Researcher: The target is GL16454 from the obscura group: MSFDRNTNNTQEPTAAAASDTREETLVESLMENLVHIRVQQRSSSRKTITTVQGLAAEFDLKKITRACRKEFACNGTVTEHPEQGLVIHLEGDQRENVRQWLIKTDLCKPDQLKVH

The starting nanobody, numbered sequentially, is: AVQLQASGGGFVQPGGSLRLSCAASGFSIEISTMGWFRQAPGKEREFVSAIIGLLDKIYYADSVKGRFTISRDNSKNTVYLQMNSLRAEDTATYYCAAREGVTEPSDEPEALKYWGQGTQVTVSS

The predicted pose of the binder on its target:
């Protein structure tokens, strides 16, 4: 079932040694870094915003956001922060929708996701 | 439901060209890995080309590199395979296959979830 992709490269590179290139597979993203799904309420409008933080940097998050906008019928954008990196913002409380969608599309495993 | 429809095959002389199309429905090719495979009678299915949408990466098998070009039209949710300088060895049934997300189809063709029916390409001398 699972498995194998993240156990090795037979070449144990070595990855630590090795360049992070081999560790920058989807597996690297999974083992130590979580994807955080949060909701915030904007104080001025009482509208909710869902944020998604921690997706693999190699993914084109604008494409992911575009797919989520269509799937959830909501607005969304990507913002870049100097210390937080790229963060997806979706209008409304989309936490469950995003969680299920990321799993359905195999972009994340369930245990990579933290829903706050 | 998810469907992949491959079309554009046909009969062509050596040195000729064909363009295959793979129209997808039920998922977005923009966030997906899309691949072309082929199988000649009595042979194993082999990888031809792929595009990993989320990474904007394109791959070709050595046997077709320089002659075949994979491309896509996101507005039509369709992937194409332009096949030029066709040879008898290119005769096969061509299949498009896909999954959402990222995979390496040349190494793990079983990771592809959706398979089209296939379109016949026949190159006769």

Modeller: All structures and binding effects discussed here are predicted, not measured.

Researcher: Binder Leu55, in CDR2, rests against target Glu58 and Phe59. How does Leu55→Ile rate?

Modeller: Beneficial, by prediction, so this becomes the parent sequence. The pose shifts, but Ile55 keeps both partners, and its branching may fit them better.

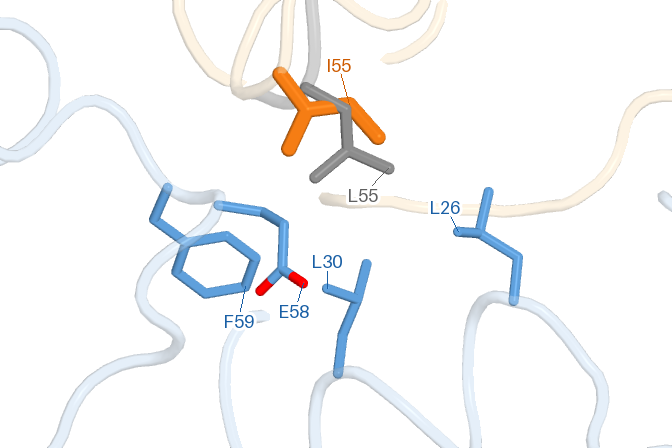
Leu55→Ile near target Glu58 and Phe59, with the old side chain gray, the new one orange and target residues blue. The close-ups each come from a single predicted structure, whose polar contacts are dashed; the description keeps to bonds found in a majority of the models.

Researcher: Binder Ile31 touches target Lys63, Ile64, Trp101 and Thr105. Binder Glu100 contacts that threonine, Gly101 hydrogen-bonds to its backbone, and Pro105 meets target Phe3. True or false: Ile31→Tyr + Glu100→Thr + Gly101→Val + Pro105→Leu weakens binding.

Modeller: True, predicted binding is far weaker, with no reliable pose. Added bulk may crowd the interface, but no single mutation can be blamed.

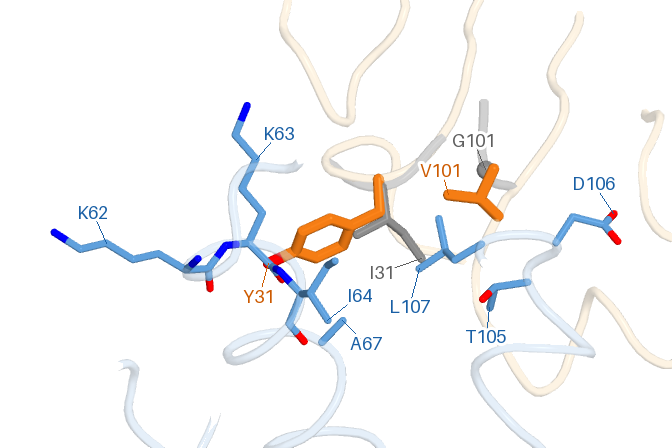
Ile31→Tyr and Gly101→Val overlaid on the parent pose near target Lys63 and Thr105.

Researcher: Binder Val102, in CDR3, lies against target Leu30 and Phe59. Would Val102→Ser make a stronger or weaker candidate?

Modeller: Weaker, as modelled. Serine only grazes target Thr105 and Leu107, and the binder shifts, bringing its Thr103 against target Phe59. That apparently fails to replace valine's hydrophobic contact.

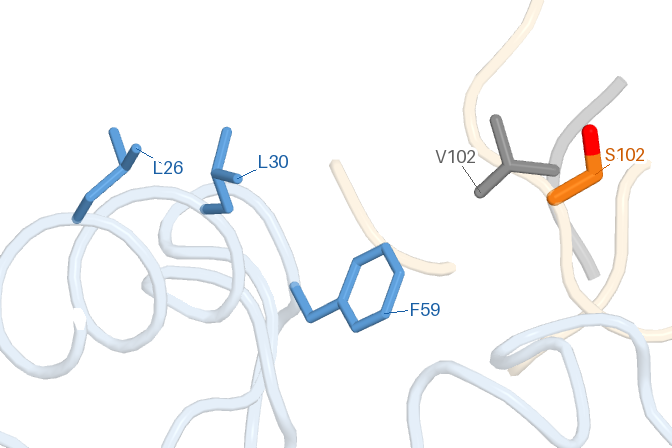
Val102→Ser near target Leu26, Leu30 and Phe59.

Researcher: Binder Ile55 contacts target Glu58 and Phe59. Is Ile55→Ala predicted to bind more strongly?

Modeller: No, far more weakly, and its placement is uncertain. A methyl group is probably too short to cover the phenylalanine ring.

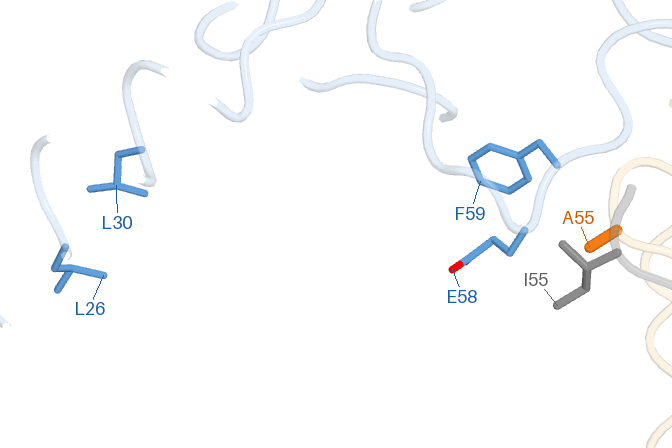
Ile55→Ala near target Glu58 and Phe59.

Researcher: Binder Glu30 touches target Lys63 and pairs with Arg66. Binder Leu54 meets target Phe59, Ile64 and Leu107, binder Ile55 meets target Glu58 and Phe59, and binder Arg99 pairs with target Asp106. Does Glu30→Asp + Leu54→Ile + Ile55→Lys + Arg99→Ala improve on the parent sequence?

Modeller: No, it is a large predicted step backward, with no dependable pose. Losing the Arg99 salt bridge may contribute, though that mutation is not isolated.

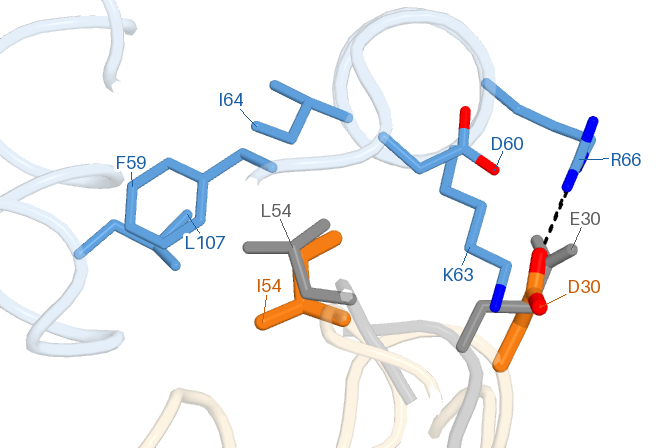
Leu54→Ile and Glu30→Asp near target Phe59, Lys63 and Arg66.

Researcher: Binder Asp56 forms a salt bridge with target Lys63 but sits near the target's negative Asp60. How would you rate Asp56→Ala?

Modeller: Very harmful, the prediction suggests, and no clear pose emerges. The salt bridge probably outweighs the neighbouring repulsion.

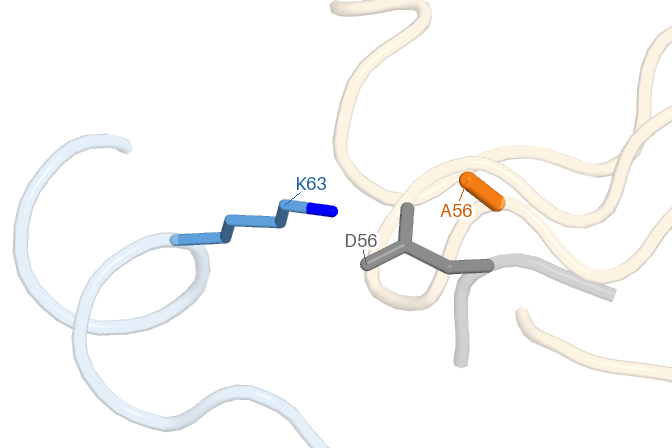
Asp56→Ala overlaid on the parent pose beside target Lys63.

Researcher: Binder Val102 touches target Leu30 and Phe59. True or false: Val102→Leu makes a weaker binder.

Modeller: True, computed binding drops sharply, and the binder cannot be placed reliably. Leucine is also hydrophobic, so size or shape seems to matter.

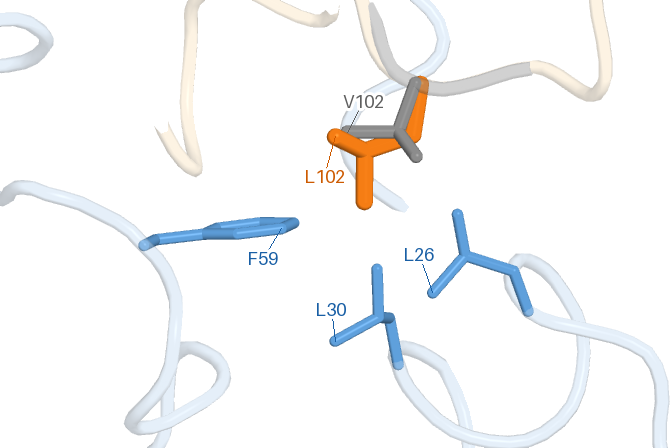
Val102→Leu overlaid on the parent pose near target Leu30 and Phe59.

Researcher: Binder Ile31, in CDR1, nestles against the target's helical residues Lys63, Ile64, Trp101 and Thr105. Is Ile31→Asn stronger or weaker?

Modeller: Much weaker, by prediction, with no trustworthy pose. A polar amide probably suits this largely nonpolar patch poorly.

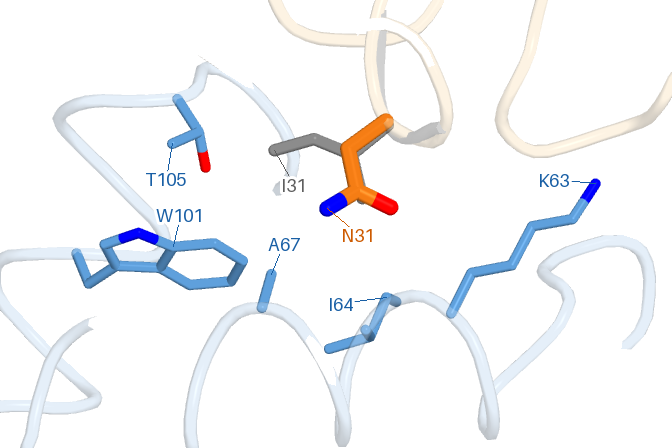
Ile31→Asn overlaid on the parent pose near target Ile64 and Trp101.

Researcher: Binder Leu54 sits among target Phe59, Ile64 and Leu107, with a backbone hydrogen bond to Asp60. Is Leu54→Ile expected to bind more strongly?

Modeller: Yes, it is predicted to, and it joins Ile55 in the parent sequence. Ile54 keeps those contacts and adds target Lys63. Branching nearer the backbone may fit this hydrophobic patch more snugly.

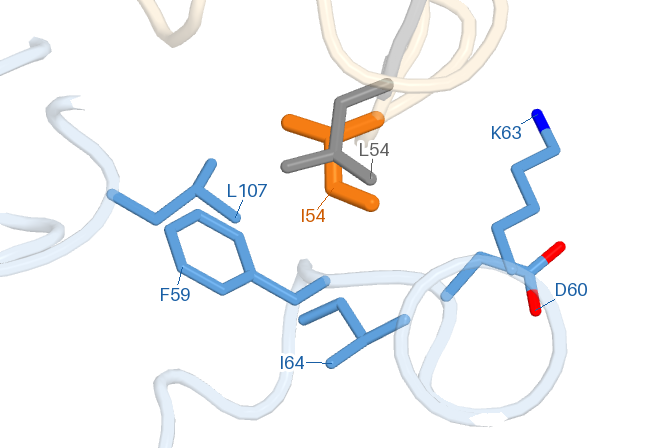
Leu54→Ile among target Phe59, Lys63, Ile64 and Leu107.

Researcher: Binder Ile54 occupies that patch, while Glu30, Asp56 and Arg99 pair with target Arg66, Lys63 and Asp106, respectively. Is Glu30→Met + Ile54→Val + Asp56→Tyr + Arg99→Ser an improvement?

Modeller: No, it is a major computed setback, leaving the pose unresolved. Removing the salt bridges is a plausible cause, although the mutations' effects cannot be separated.

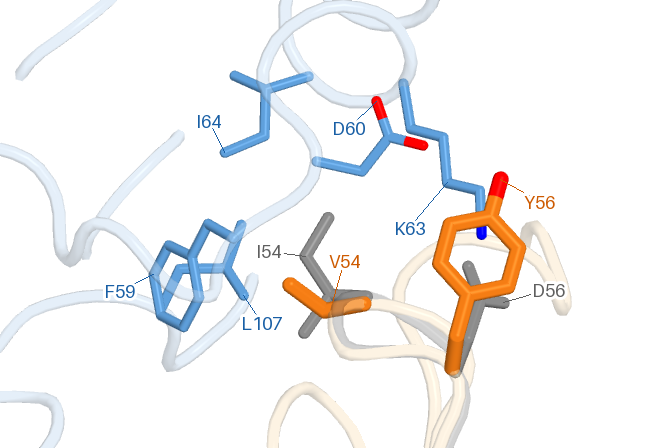
Ile54→Val and Asp56→Tyr overlaid on the parent pose near target Phe59, Asp60 and Lys63.

Researcher: Binder Val102 now leans on target Leu26 and Leu30. How does Val102→Trp rate?

Modeller: Very harmful, as modelled, with no convincing pose. Together with serine and leucine, this suggests a preference for a small hydrophobic side chain.

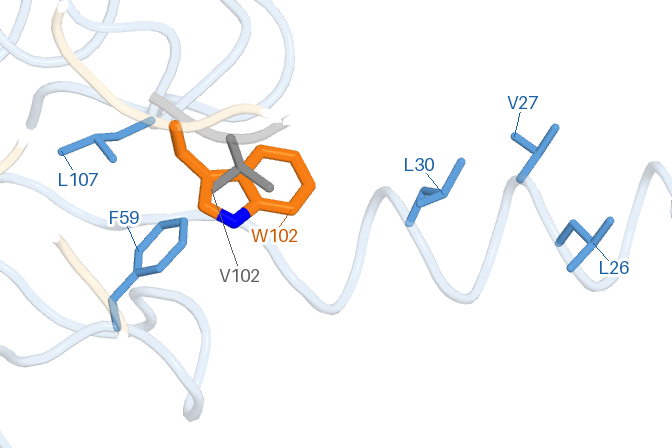
Val102→Trp near target Leu26, Leu30 and Phe59.

Researcher: Binder Thr103, in CDR3, just brushes target Val27. True or false: Thr103→Arg weakens binding.

Modeller: True, predicted binding falls steeply, and the placement is uncertain. The new charge may be unwelcome, but so slight a contact does not explain the loss.

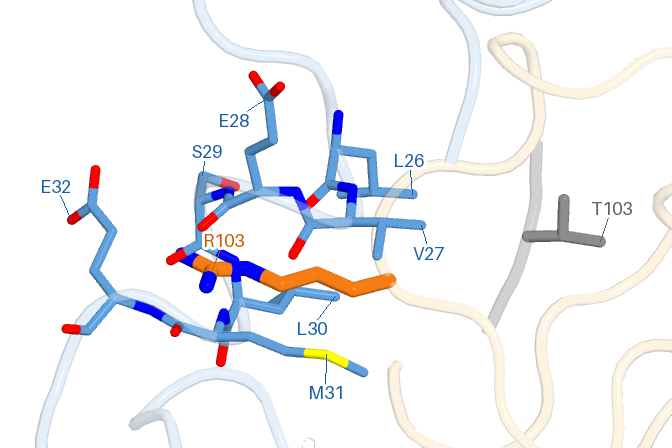
Thr103→Arg overlaid on the parent pose near target Leu26, Val27 and Glu28.

Researcher: Binder Glu30, in CDR1, touches target Lys63 and pairs with Arg66. Would Glu30→Asp be stronger or weaker?

Modeller: Neither; it is predicted to be about equivalent, so the parent sequence stays. In a shifted pose, the shorter Asp30 still touches target Lys63 but loses the salt bridge, and binder Ile54 loses its Lys63 contact. Neither interaction seems essential.

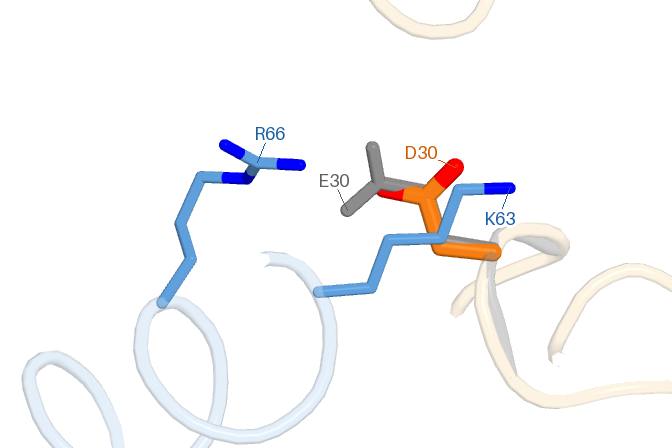
Glu30→Asp near target Lys63 and Arg66.

Researcher: Binder Tyr59, in CDR2, only grazes target Leu26. Is Tyr59→Ser predicted to bind more strongly?

Modeller: No, far more weakly. Serine makes no lasting contact, and the pose moves: binder Ile31 loses target Thr105, while binder Ile55 and Val102 lose target Leu26. The tyrosine may help position the binding loops.

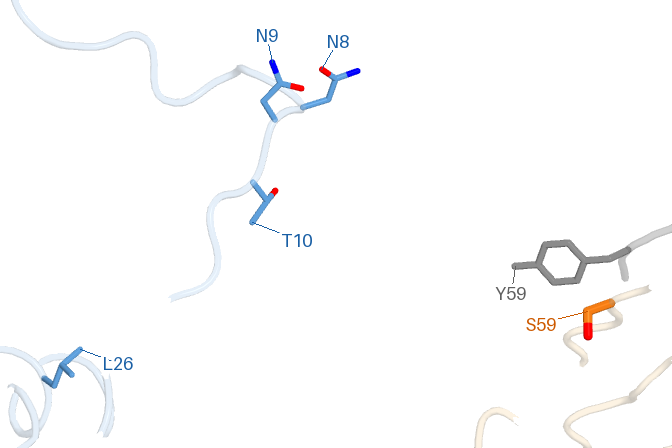
Tyr59→Ser near target Asn8, Asn9, Thr10 and Leu26.

Researcher: Binder Ile54 contacts target Phe59, Lys63, Ile64 and Leu107, and the Asp60 backbone. Does Ile54→Thr improve on the parent sequence?

Modeller: No, it is modelled as far worse, without a reliable pose. Threonine branches similarly but is smaller and polar, so it probably covers the hydrophobic patch poorly.

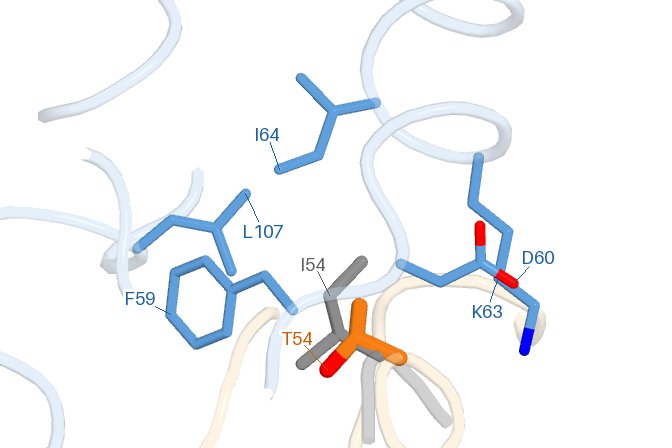
Ile54→Thr overlaid on the parent pose near target Phe59, Ile64 and Leu107.

Researcher: Binder Pro105, in CDR3, now has no consistent target contact. How would you rate Pro105→Tyr?

Modeller: Very harmful, by prediction. Tyrosine finds no steady partner either, while binder Ile54 loses target Lys63 and binder Glu104 loses target Leu26. Proline's rigidity may hold the loop in shape.

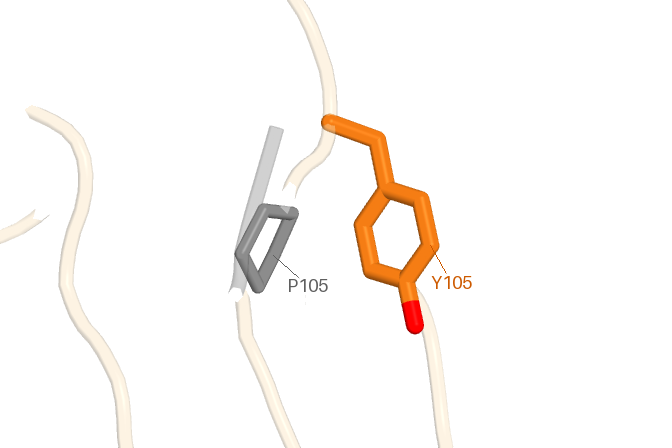
Pro105→Tyr, with no target residue close enough to draw.

Researcher: Binder Glu30 contacts target Lys63 and Arg66, and binder Ile55 meets target Leu26, Glu58 and Phe59. Binder Ser32 has no steady partner, and Thr103 brushes target Val27. True or false: Glu30→Asp + Ser32→Gly + Ile55→Lys + Thr103→Trp weakens binding.

Modeller: False, predicted binding strengthens, and this becomes the parent sequence. Binder Lys55 lies along target Glu58 and Phe59 and forms a salt bridge with the glutamate. Binder Asp30 pairs with target Lys63 and Arg66, adding a backbone hydrogen bond to that lysine. Gly32 and Trp103 make no lasting target contact.

As the pose shifts, binder Ile31 trades target Thr105 for Leu107, while binder Ile54 and Val102 lose target Lys63 and Leu26, respectively. Better charge pairing may explain the gain, but no mutation earns the credit alone: Asp30 and Lys55 also appear in the much poorer variant containing Arg99→Ala.

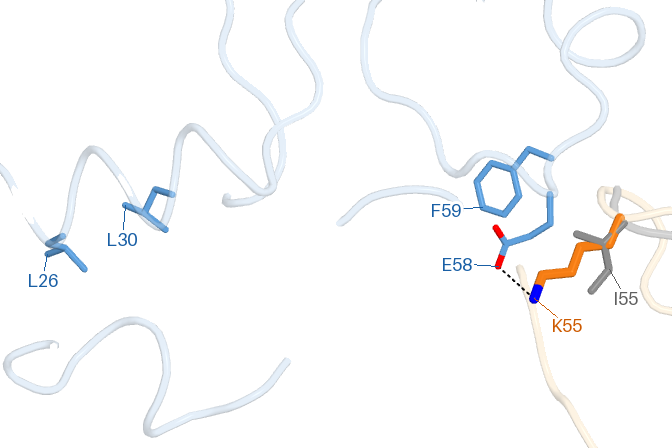
Ile55→Lys near target Leu26, Glu58 and Phe59.

Researcher: Which design is best overall?

Modeller: That one, carrying Glu30→Asp + Ser32→Gly + Leu54→Ile + Leu55→Lys + Thr103→Trp. It is predicted to bind far better than the start, with moderate confidence in the interface. Its sequence is: AVQLQASGGGFVQPGGSLRLSCAASGFSIDIGTMGWFRQAPGKEREFVSAIIGIKDKIYYADSVKGRFTISRDNSKNTVYLQMNSLRAEDTATYYCAAREGVWEPSDEPEALKYWGQGTQVTVSS

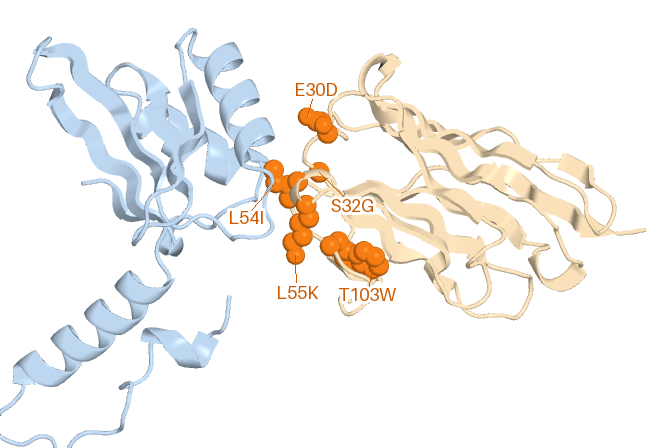
The final complex, with the target pale blue, the binder pale orange and side chains that differ from the start as orange spheres.

Researcher: What does this target want from a binder?

Modeller: The predictions favor a hydrophobic centre, with binder Ile54 against target Phe59, Ile64 and Leu107, and binder Ile31 against target Trp101 and Leu107. Around it they favor complementary charges: acids at binder positions 30 and 56 facing target Lys63 and Arg66, and binder Arg99 facing target Asp106. Binder position 55 seems to need enough length to reach target Glu58 and Phe59, as isoleucine or, in the best combination, lysine provides. The backbones of binder Gly53, Ile54 and Gly101 add hydrogen bonds to target Lys63, Asp60 and Thr105, respectively.

In the binder, the predictions argue against polar residues at 31 or 54, alanine at 55 or 56, and arginine at 103. They also favor keeping Tyr59, Val102 and Pro105, although none is a main contact in the final model.